# Designing a nanobody against an XRE family transcriptional regulator

The target was an XRE family transcriptional regulator from Bacteroides heparinolyticus, or possibly one domain of it.

Target sequence: MTHLKARKASNHEAFGTFLMRELSRLHIRRNDFRDVCHMSRTYLEEIKQGKGNYEVDYYEHILRAFEEFTDEEDAHRIYVEGVRLLFPGLTKKDGGQEEV

Starting nanobody: EVQLVESGGGVVQPGGSLRLSCAASGFTLRKYKMYWYRQAAGIERELIASITINGKTDYVDSVKGRFTISRDNSENTMYLQMNSLRAEDTGLYYCAKRRKFFFLGLGAPESDIDVWGQGTLVTVSS

The predicted pose of the binder on its target:
Amino acid sequence: MTHLKARKASNHEAFGTFLMRELSRLHIRRNDFRDVCHMSRTYLEEIKQGKGNYEVDYYEHILRAFEEFTDEEDAHRIYVEGVRLLFPGLTKKDGGQEEV
Amino acid sequence: EVQLVESGGGVVQPGGSLRLSCAASGFTLRKYKMYWYRQAAGIERELIASITINGKTDYVDSVKGRFTISRDNSENTMYLQMNSLRAEDTGLYYCAKRRKFFFLGLGAPESDIDVWGQGTLVTVSS
Repeated sequence: MTHLKARKASNHEAFGTFLMRELSRLHIRRNDFRDVCHMSRTYLEEIKQGKGNYEVDYYEHILRAFEEFTDEEDAHRIYVEGVRLLFPGLTKKDGGQEEV
Repeated sequence: EVQLVESGGGVVQPGGSLRLSCAASGFTLRKYKMYWYRQAAGIERELIASITINGKTDYVDSVKGRFTISRDNSENTMYLQMNSLRAEDTGLYYCAKRRKFFFLGLGAPESDIDVWGQGTLVTVSS
């Protein structure tokens, strides 16, 4: 957990694509997702387009919102995949272990 | 005022069926992931079923195939249909509303629960 707070997010376009794909796969209404996240339409649109660079706690908040829409295993998978996209340095590039 | 009121508990024979209701007031039930818990005497409350905002259901293994969670959003009511009841299903049954996730540290199961009902007693005895 502490290692995420020291890192800057990247791959914002891929994250936006991933987020929209998961919303579609789970049949989550965008208004419901925005309500759970306390997120404006503008913020969701920015994230969808790969714009903006938010604090790690906000990205974690977004990823954990899926807990309200699916089971624990699926929500955990979404969290891990989202973190991998945003913070690829968490996996050691020479065969290290993922900390998340 | 936000309230959850369970009903439908009673005494049934093993193999019997019972349908519990959870009437919500003061909030829109559809906007929250909702839960059923149960508590046998001397044991901590056990999560047994959940239904997500988008209607996806989940169950603990001990009730899978026997219990069905559902909701009627027009009645603002959640249900638990319990079939093939067993003596170990005896206990006090609660519905619960999870508070919305906004802050780190709210991930513990019971600490995430915002509102509990009063409980309805289910007794399975021969």

The site combined acidic helical residues (target D32, D35, E67 and E68), hydrophobic ones (L26, V36 and F69) and a loop carrying T70 and D71. In the starting nanobody, CDR2 residues T52, I53 and N54 hydrogen-bonded to the target backbone, while R30, K56, R98 and K100 formed salt bridges. Numbering runs sequentially along each chain and follows no antibody scheme.

All structures and outcomes here were computed, and none was measured.

## Candidate 1: R30S

The predicted effect of R30S in CDR1 was negative. Arginine had formed a salt bridge with target D32, despite lying near the positive target R29. Serine left no reliable binding pose, suggesting that the bridge outweighed the repulsion.

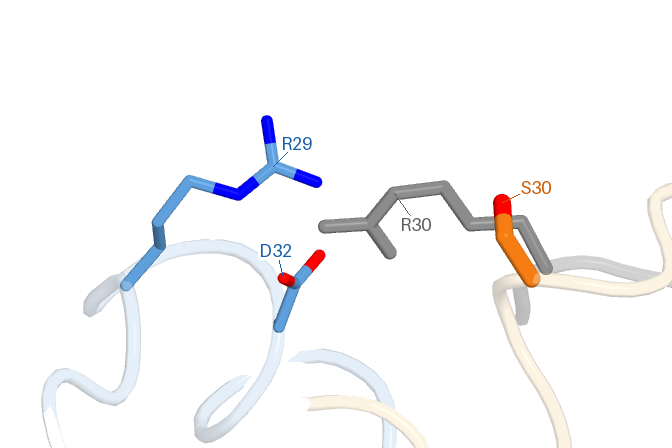
R30S beside target R29 and D32, with the old side chain gray, the new one orange and target residues blue. Throughout, dashed lines are the polar contacts of just the one model drawn; the text goes by what most predictions agree on, which may be fewer bonds.

## Candidate 2: N54I

N54I in CDR2 had a positive predicted effect and was kept. Asparagine had hydrogen-bonded to the backbone of target L26 and F69 and rested against F69. Isoleucine lay against L26, F69 and T70, while the pose shifted and binder I53 lost contact with target D32. Covering this hydrophobic patch was probably worth more than the hydrogen bonds.

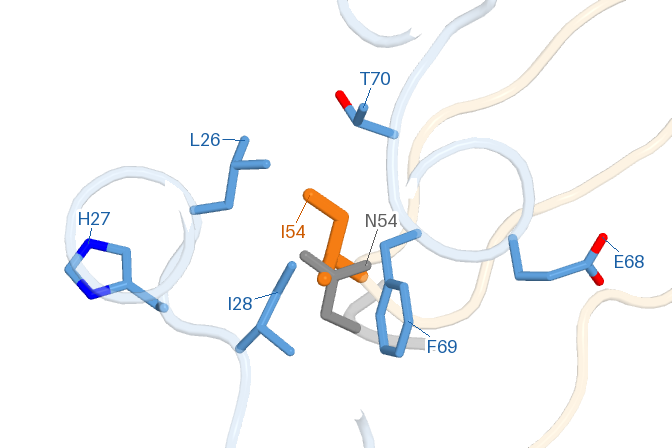
N54I among target L26, F69 and T70.

## Candidate 3: I54M

For I54M, the predicted effect was strongly negative. Isoleucine had fitted against target L26, F69 and T70, whereas the methionine variant could not be placed with confidence. Methionine is also hydrophobic but longer and more flexible, so shape apparently mattered.

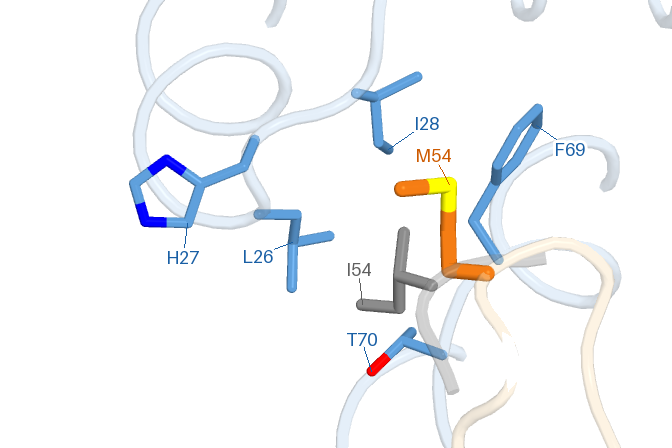
I54M near target L26, F69 and T70.

## Candidate 4: K100R

K100R in CDR3 gave a positive predicted effect and joined N54I in the best design so far. Lysine, which by then paired with target E67 and leaned on E68, gave way to an arginine lying against target V36. Its broad, flat guanidinium group may have offered a better packing surface while preserving the charge.

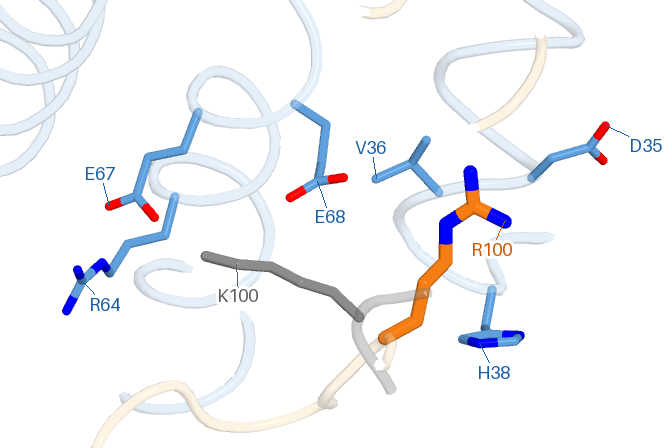
K100R with target D35, V36, E67 and E68.

## Candidate 5: F102V

The predicted effect of F102V in CDR3 was neutral, and phenylalanine stayed. It had contacted target Y58 and H61, with a backbone hydrogen bond to H61, while valine found no lasting partner. Those contacts seemed dispensable.

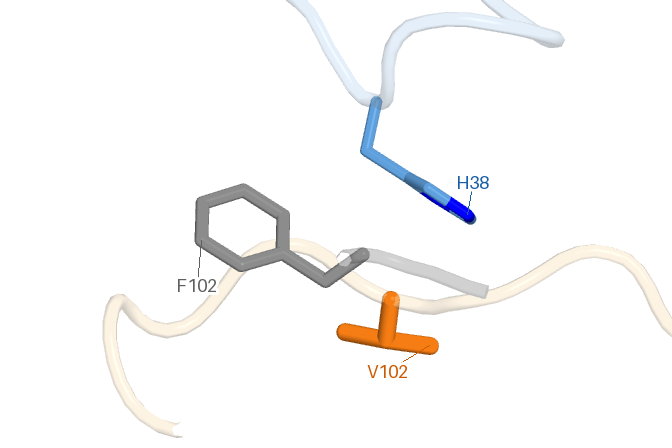
F102V near target H38, with the old binder superimposed on the new pose.

## Candidate 6: I53N

I53N in CDR2 had a large negative predicted effect. Isoleucine had sat against target E68 and F69, sharing a backbone-to-backbone hydrogen bond with E68. Asparagine could in principle keep that bond, yet yielded no dependable complex, pointing to a need for the nonpolar side chain.

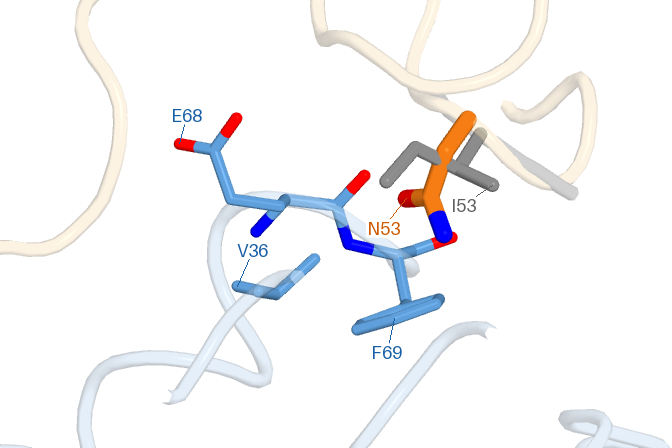
I53N overlaid on the earlier pose, with target V36, E68 and F69.

## Candidate 7: L104F

L104F in CDR3 left the prediction essentially unchanged and was not adopted. Neither leucine nor phenylalanine engaged the target consistently, so the ring presumably had nothing to add.

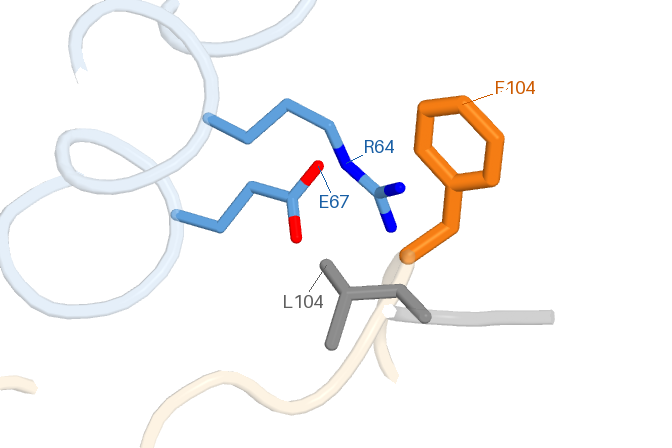
L104F near target R64 and E67, with the old binder superimposed on the new pose.

## Candidate 8: K31R

With K31R in CDR1, the predicted effect was neutral, so lysine remained. A glancing contact with target D35 became a salt bridge, and binder T52 gained contact with target E68. The contacts did not explain the lack of benefit.

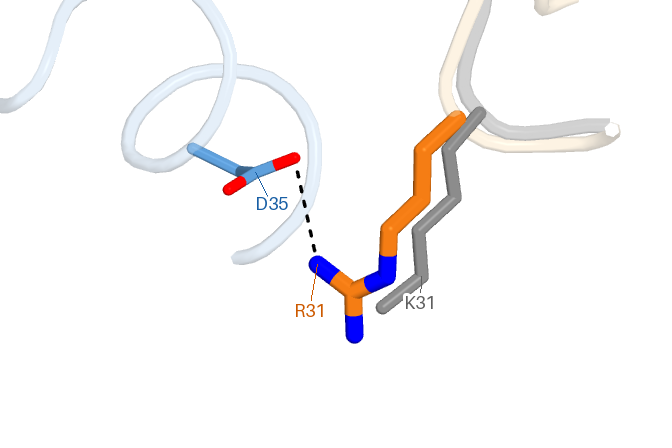
K31R beside target D35.

## Candidate 9: T52L

The CDR2 replacement T52L was strongly negative in its predicted effect. Threonine had hydrogen-bonded to the backbone of target F69 and nestled against F69 and T70. Leucine adds bulk and lacks a hydroxyl, and either could explain why no convincing pose emerged.

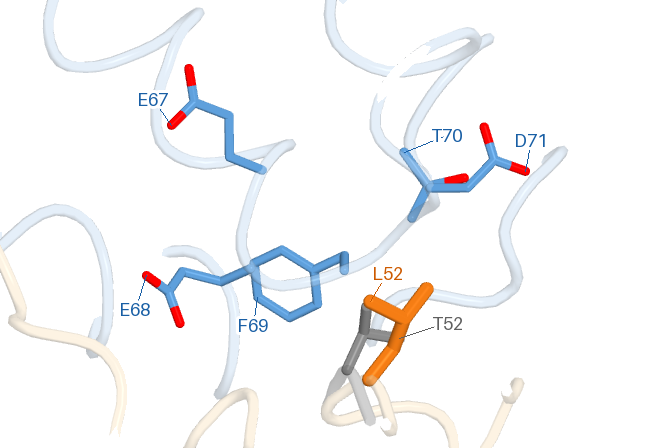
T52L alongside target E67 through D71.

## Candidate 10: I53H and R98Y

Together, I53H and R98Y had a strongly negative predicted effect. They removed the isoleucine lying against target E68 and F69 and the CDR3 arginine paired with E68, leaving the binder's placement uncertain. Rings may have suited neither role, but the two effects could not be separated.

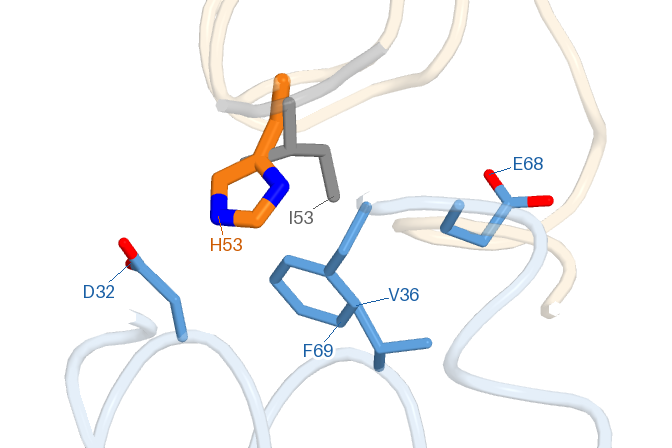
I53H overlaid on the earlier pose, with target D32, V36, E68 and F69.

## Candidate 11: R100I and F102S

Combining R100I with F102S produced a large negative predicted effect. Arginine had contacted target V36, and phenylalanine target Y58 and H61; without them, no trustworthy pose appeared. The tolerance of F102V cast suspicion on R100I, although serine is more polar than valine and was not tested alone.

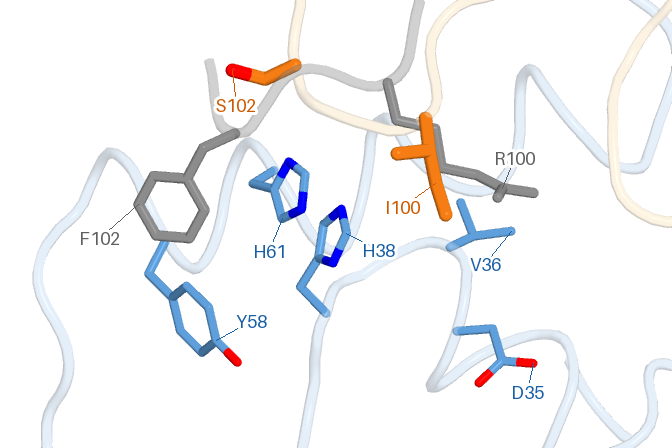
R100I and F102S overlaid on the earlier pose, with target V36, Y58 and H61.

## Candidate 12: I54W

The predicted effect of I54W was strongly negative. Isoleucine had covered target L26 and F69, and with tryptophan the complex became poorly defined. As with methionine, this suggested that the patch preferred a compact, branched side chain.

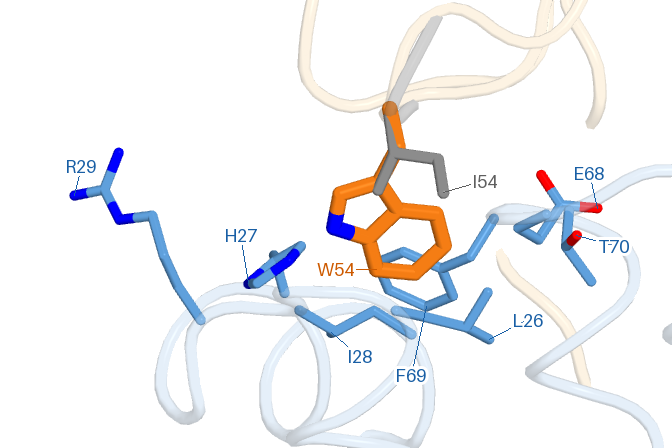
I54W overlaid on the earlier pose, near target L26, I28 and F69.

## Candidate 13: R98P

R98P had a large negative predicted effect. It removed the salt bridge to target E68 and left no credible pose. Proline also constrains the backbone, so a distorted CDR3 was as plausible a cause as the lost charge.

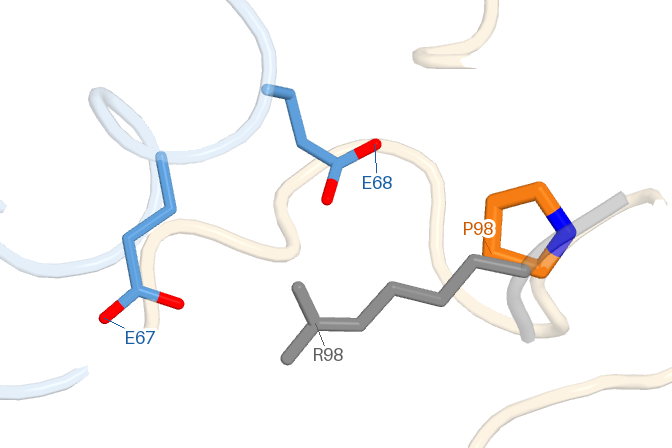
R98P overlaid on the earlier pose, with target E67 and E68.

## Candidate 14: R100W

For R100W, the predicted effect was sharply negative. Arginine had rested on target V36, but the tryptophan variant could not be positioned reliably. A bulky, uncharged ring probably suited this spot poorly, given the neighboring acidic target D35.

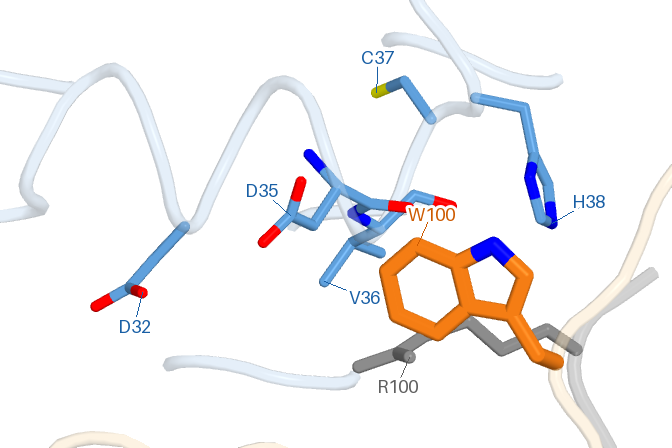
R100W overlaid on the earlier pose, with target D35, V36 and H38.

## Candidate 15: T52N

T52N brought a strongly negative predicted effect. Threonine's contacts with target F69 and T70, including the hydrogen bond to the F69 backbone, gave way to an uncertain complex. Since polar asparagine and nonpolar leucine both fared badly, threonine's particular shape and hydroxyl placement likely mattered.

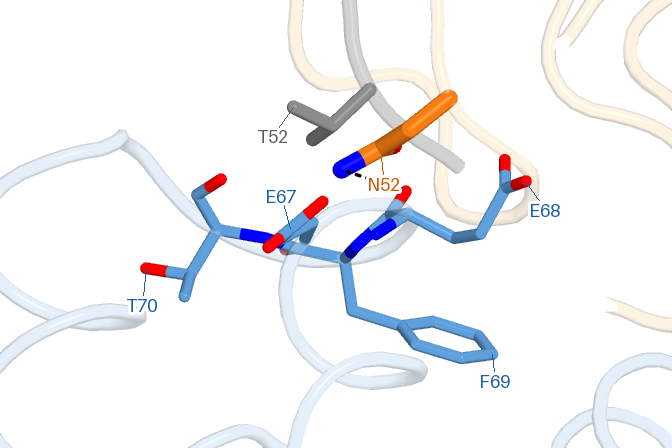
T52N alongside target E67 through T70.

## Candidate 16: K56H

K56H in CDR2 had a neutral predicted effect and was set aside. Lysine at this stage lay against target T70, while histidine only grazed F69 and D71. A full positive charge appeared unnecessary here.

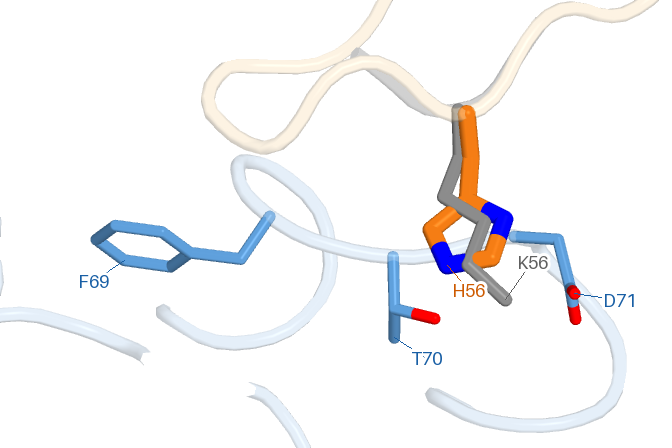
K56H near target F69, T70 and D71.

## Candidate 17: K56V and L106A

The predicted effect of K56V with L106A was positive, and both entered the best design so far. Valine contacted target T70 and D71, where lysine had reached only T70, and binder T52 regained contact with target E68. Neither residue at CDR3 position 106 held a persistent contact. Closer CDR2 packing was therefore a plausible cause, but neither replacement was tested alone.

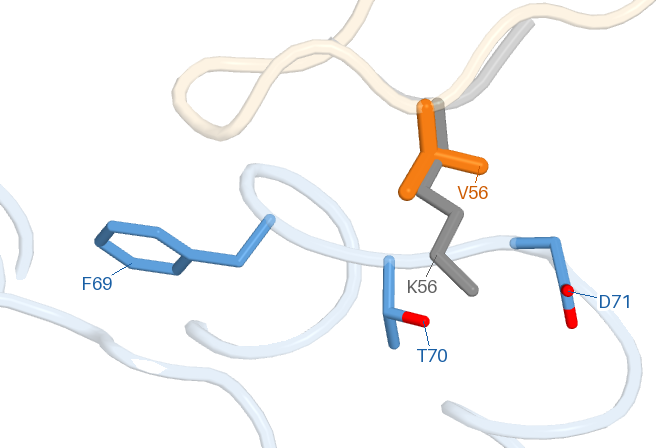
K56V near target F69, T70 and D71.

## Candidate 18: I53N and F103Q

Pairing I53N with F103Q had a strongly negative predicted effect. Isoleucine had met target E68 and F69, and the CDR3 phenylalanine target H61; the polar pair gave no reliable arrangement. I53N had already been very damaging alone, so the role of F103Q remained unclear.

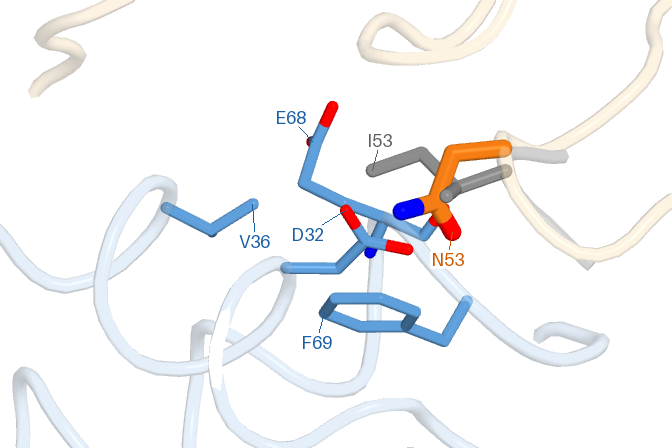
I53N overlaid on the earlier pose, with target D32, V36, E68 and F69.

## Candidate 19: V56Q

V56Q had a negative predicted effect, so valine stayed. Glutamine traded packing against target T70 and D71 for a hydrogen bond to T70, and binder T52 lost contact with target E68. A short, branched side chain apparently served this loop better.

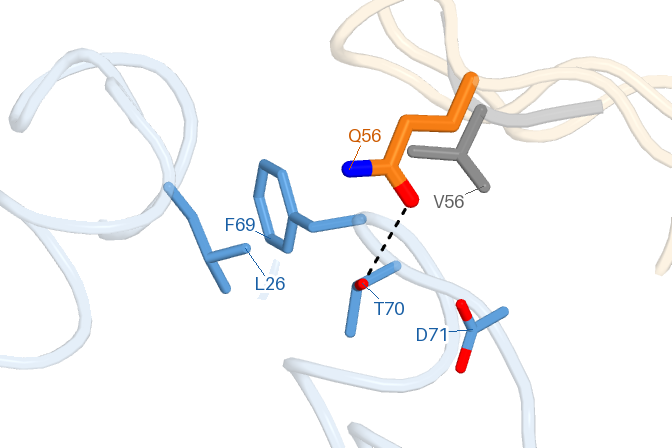
V56Q near target L26, F69, T70 and D71.

## The final design and what the target wants

The overall best was candidate 17, carrying N54I, K56V, K100R and L106A. It was predicted to be far better than the start, with moderate confidence in its modelled interface.

Final nanobody: EVQLVESGGGVVQPGGSLRLSCAASGFTLRKYKMYWYRQAAGIERELIASITIIGVTDYVDSVKGRFTISRDNSENTMYLQMNSLRAEDTGLYYCAKRRRFFFLGAGAPESDIDVWGQGTLVTVSS

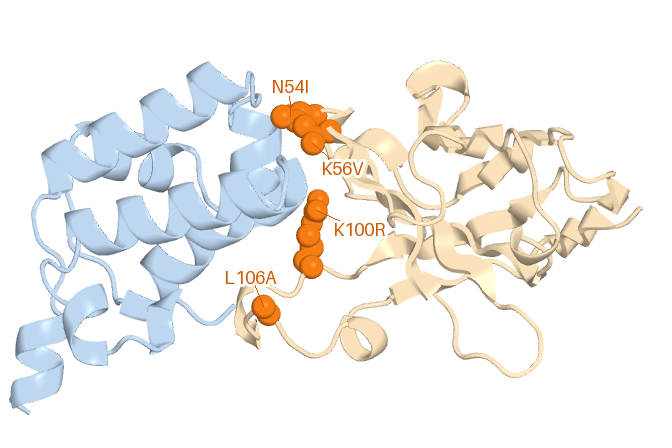
The final complex, with the target pale blue, the binder pale orange and side chains that differ from the start as orange spheres.

The predictions favored a CDR2 of compact, beta-branched residues along target E68 to D71. That meant threonine at binder position 52 for its hydrogen bond to the target F69 backbone, isoleucine at 53 against target E68 and F69, isoleucine at 54 over target L26 and F69, and valine rather than glutamine at 56.

Around this core, they favored arginine near the target's acids. In the final model, binder R30 paired with target D32, and binder R100 paired with target D35 while lying against V36 and H38. Binder K33 and F102 touched target E68, and binder F102 and F103 met target H61, although F102 had earlier tolerated valine. Binder R98 no longer showed a clear contact, but both candidates that replaced it fared much worse.

The predictions disfavored leucine or asparagine at binder position 52, asparagine at 53, long or bulky hydrophobic residues at 54, serine at 30, proline at 98 and tryptophan at 100. Fit seemed to count for more than added bulk or an extra polar bond.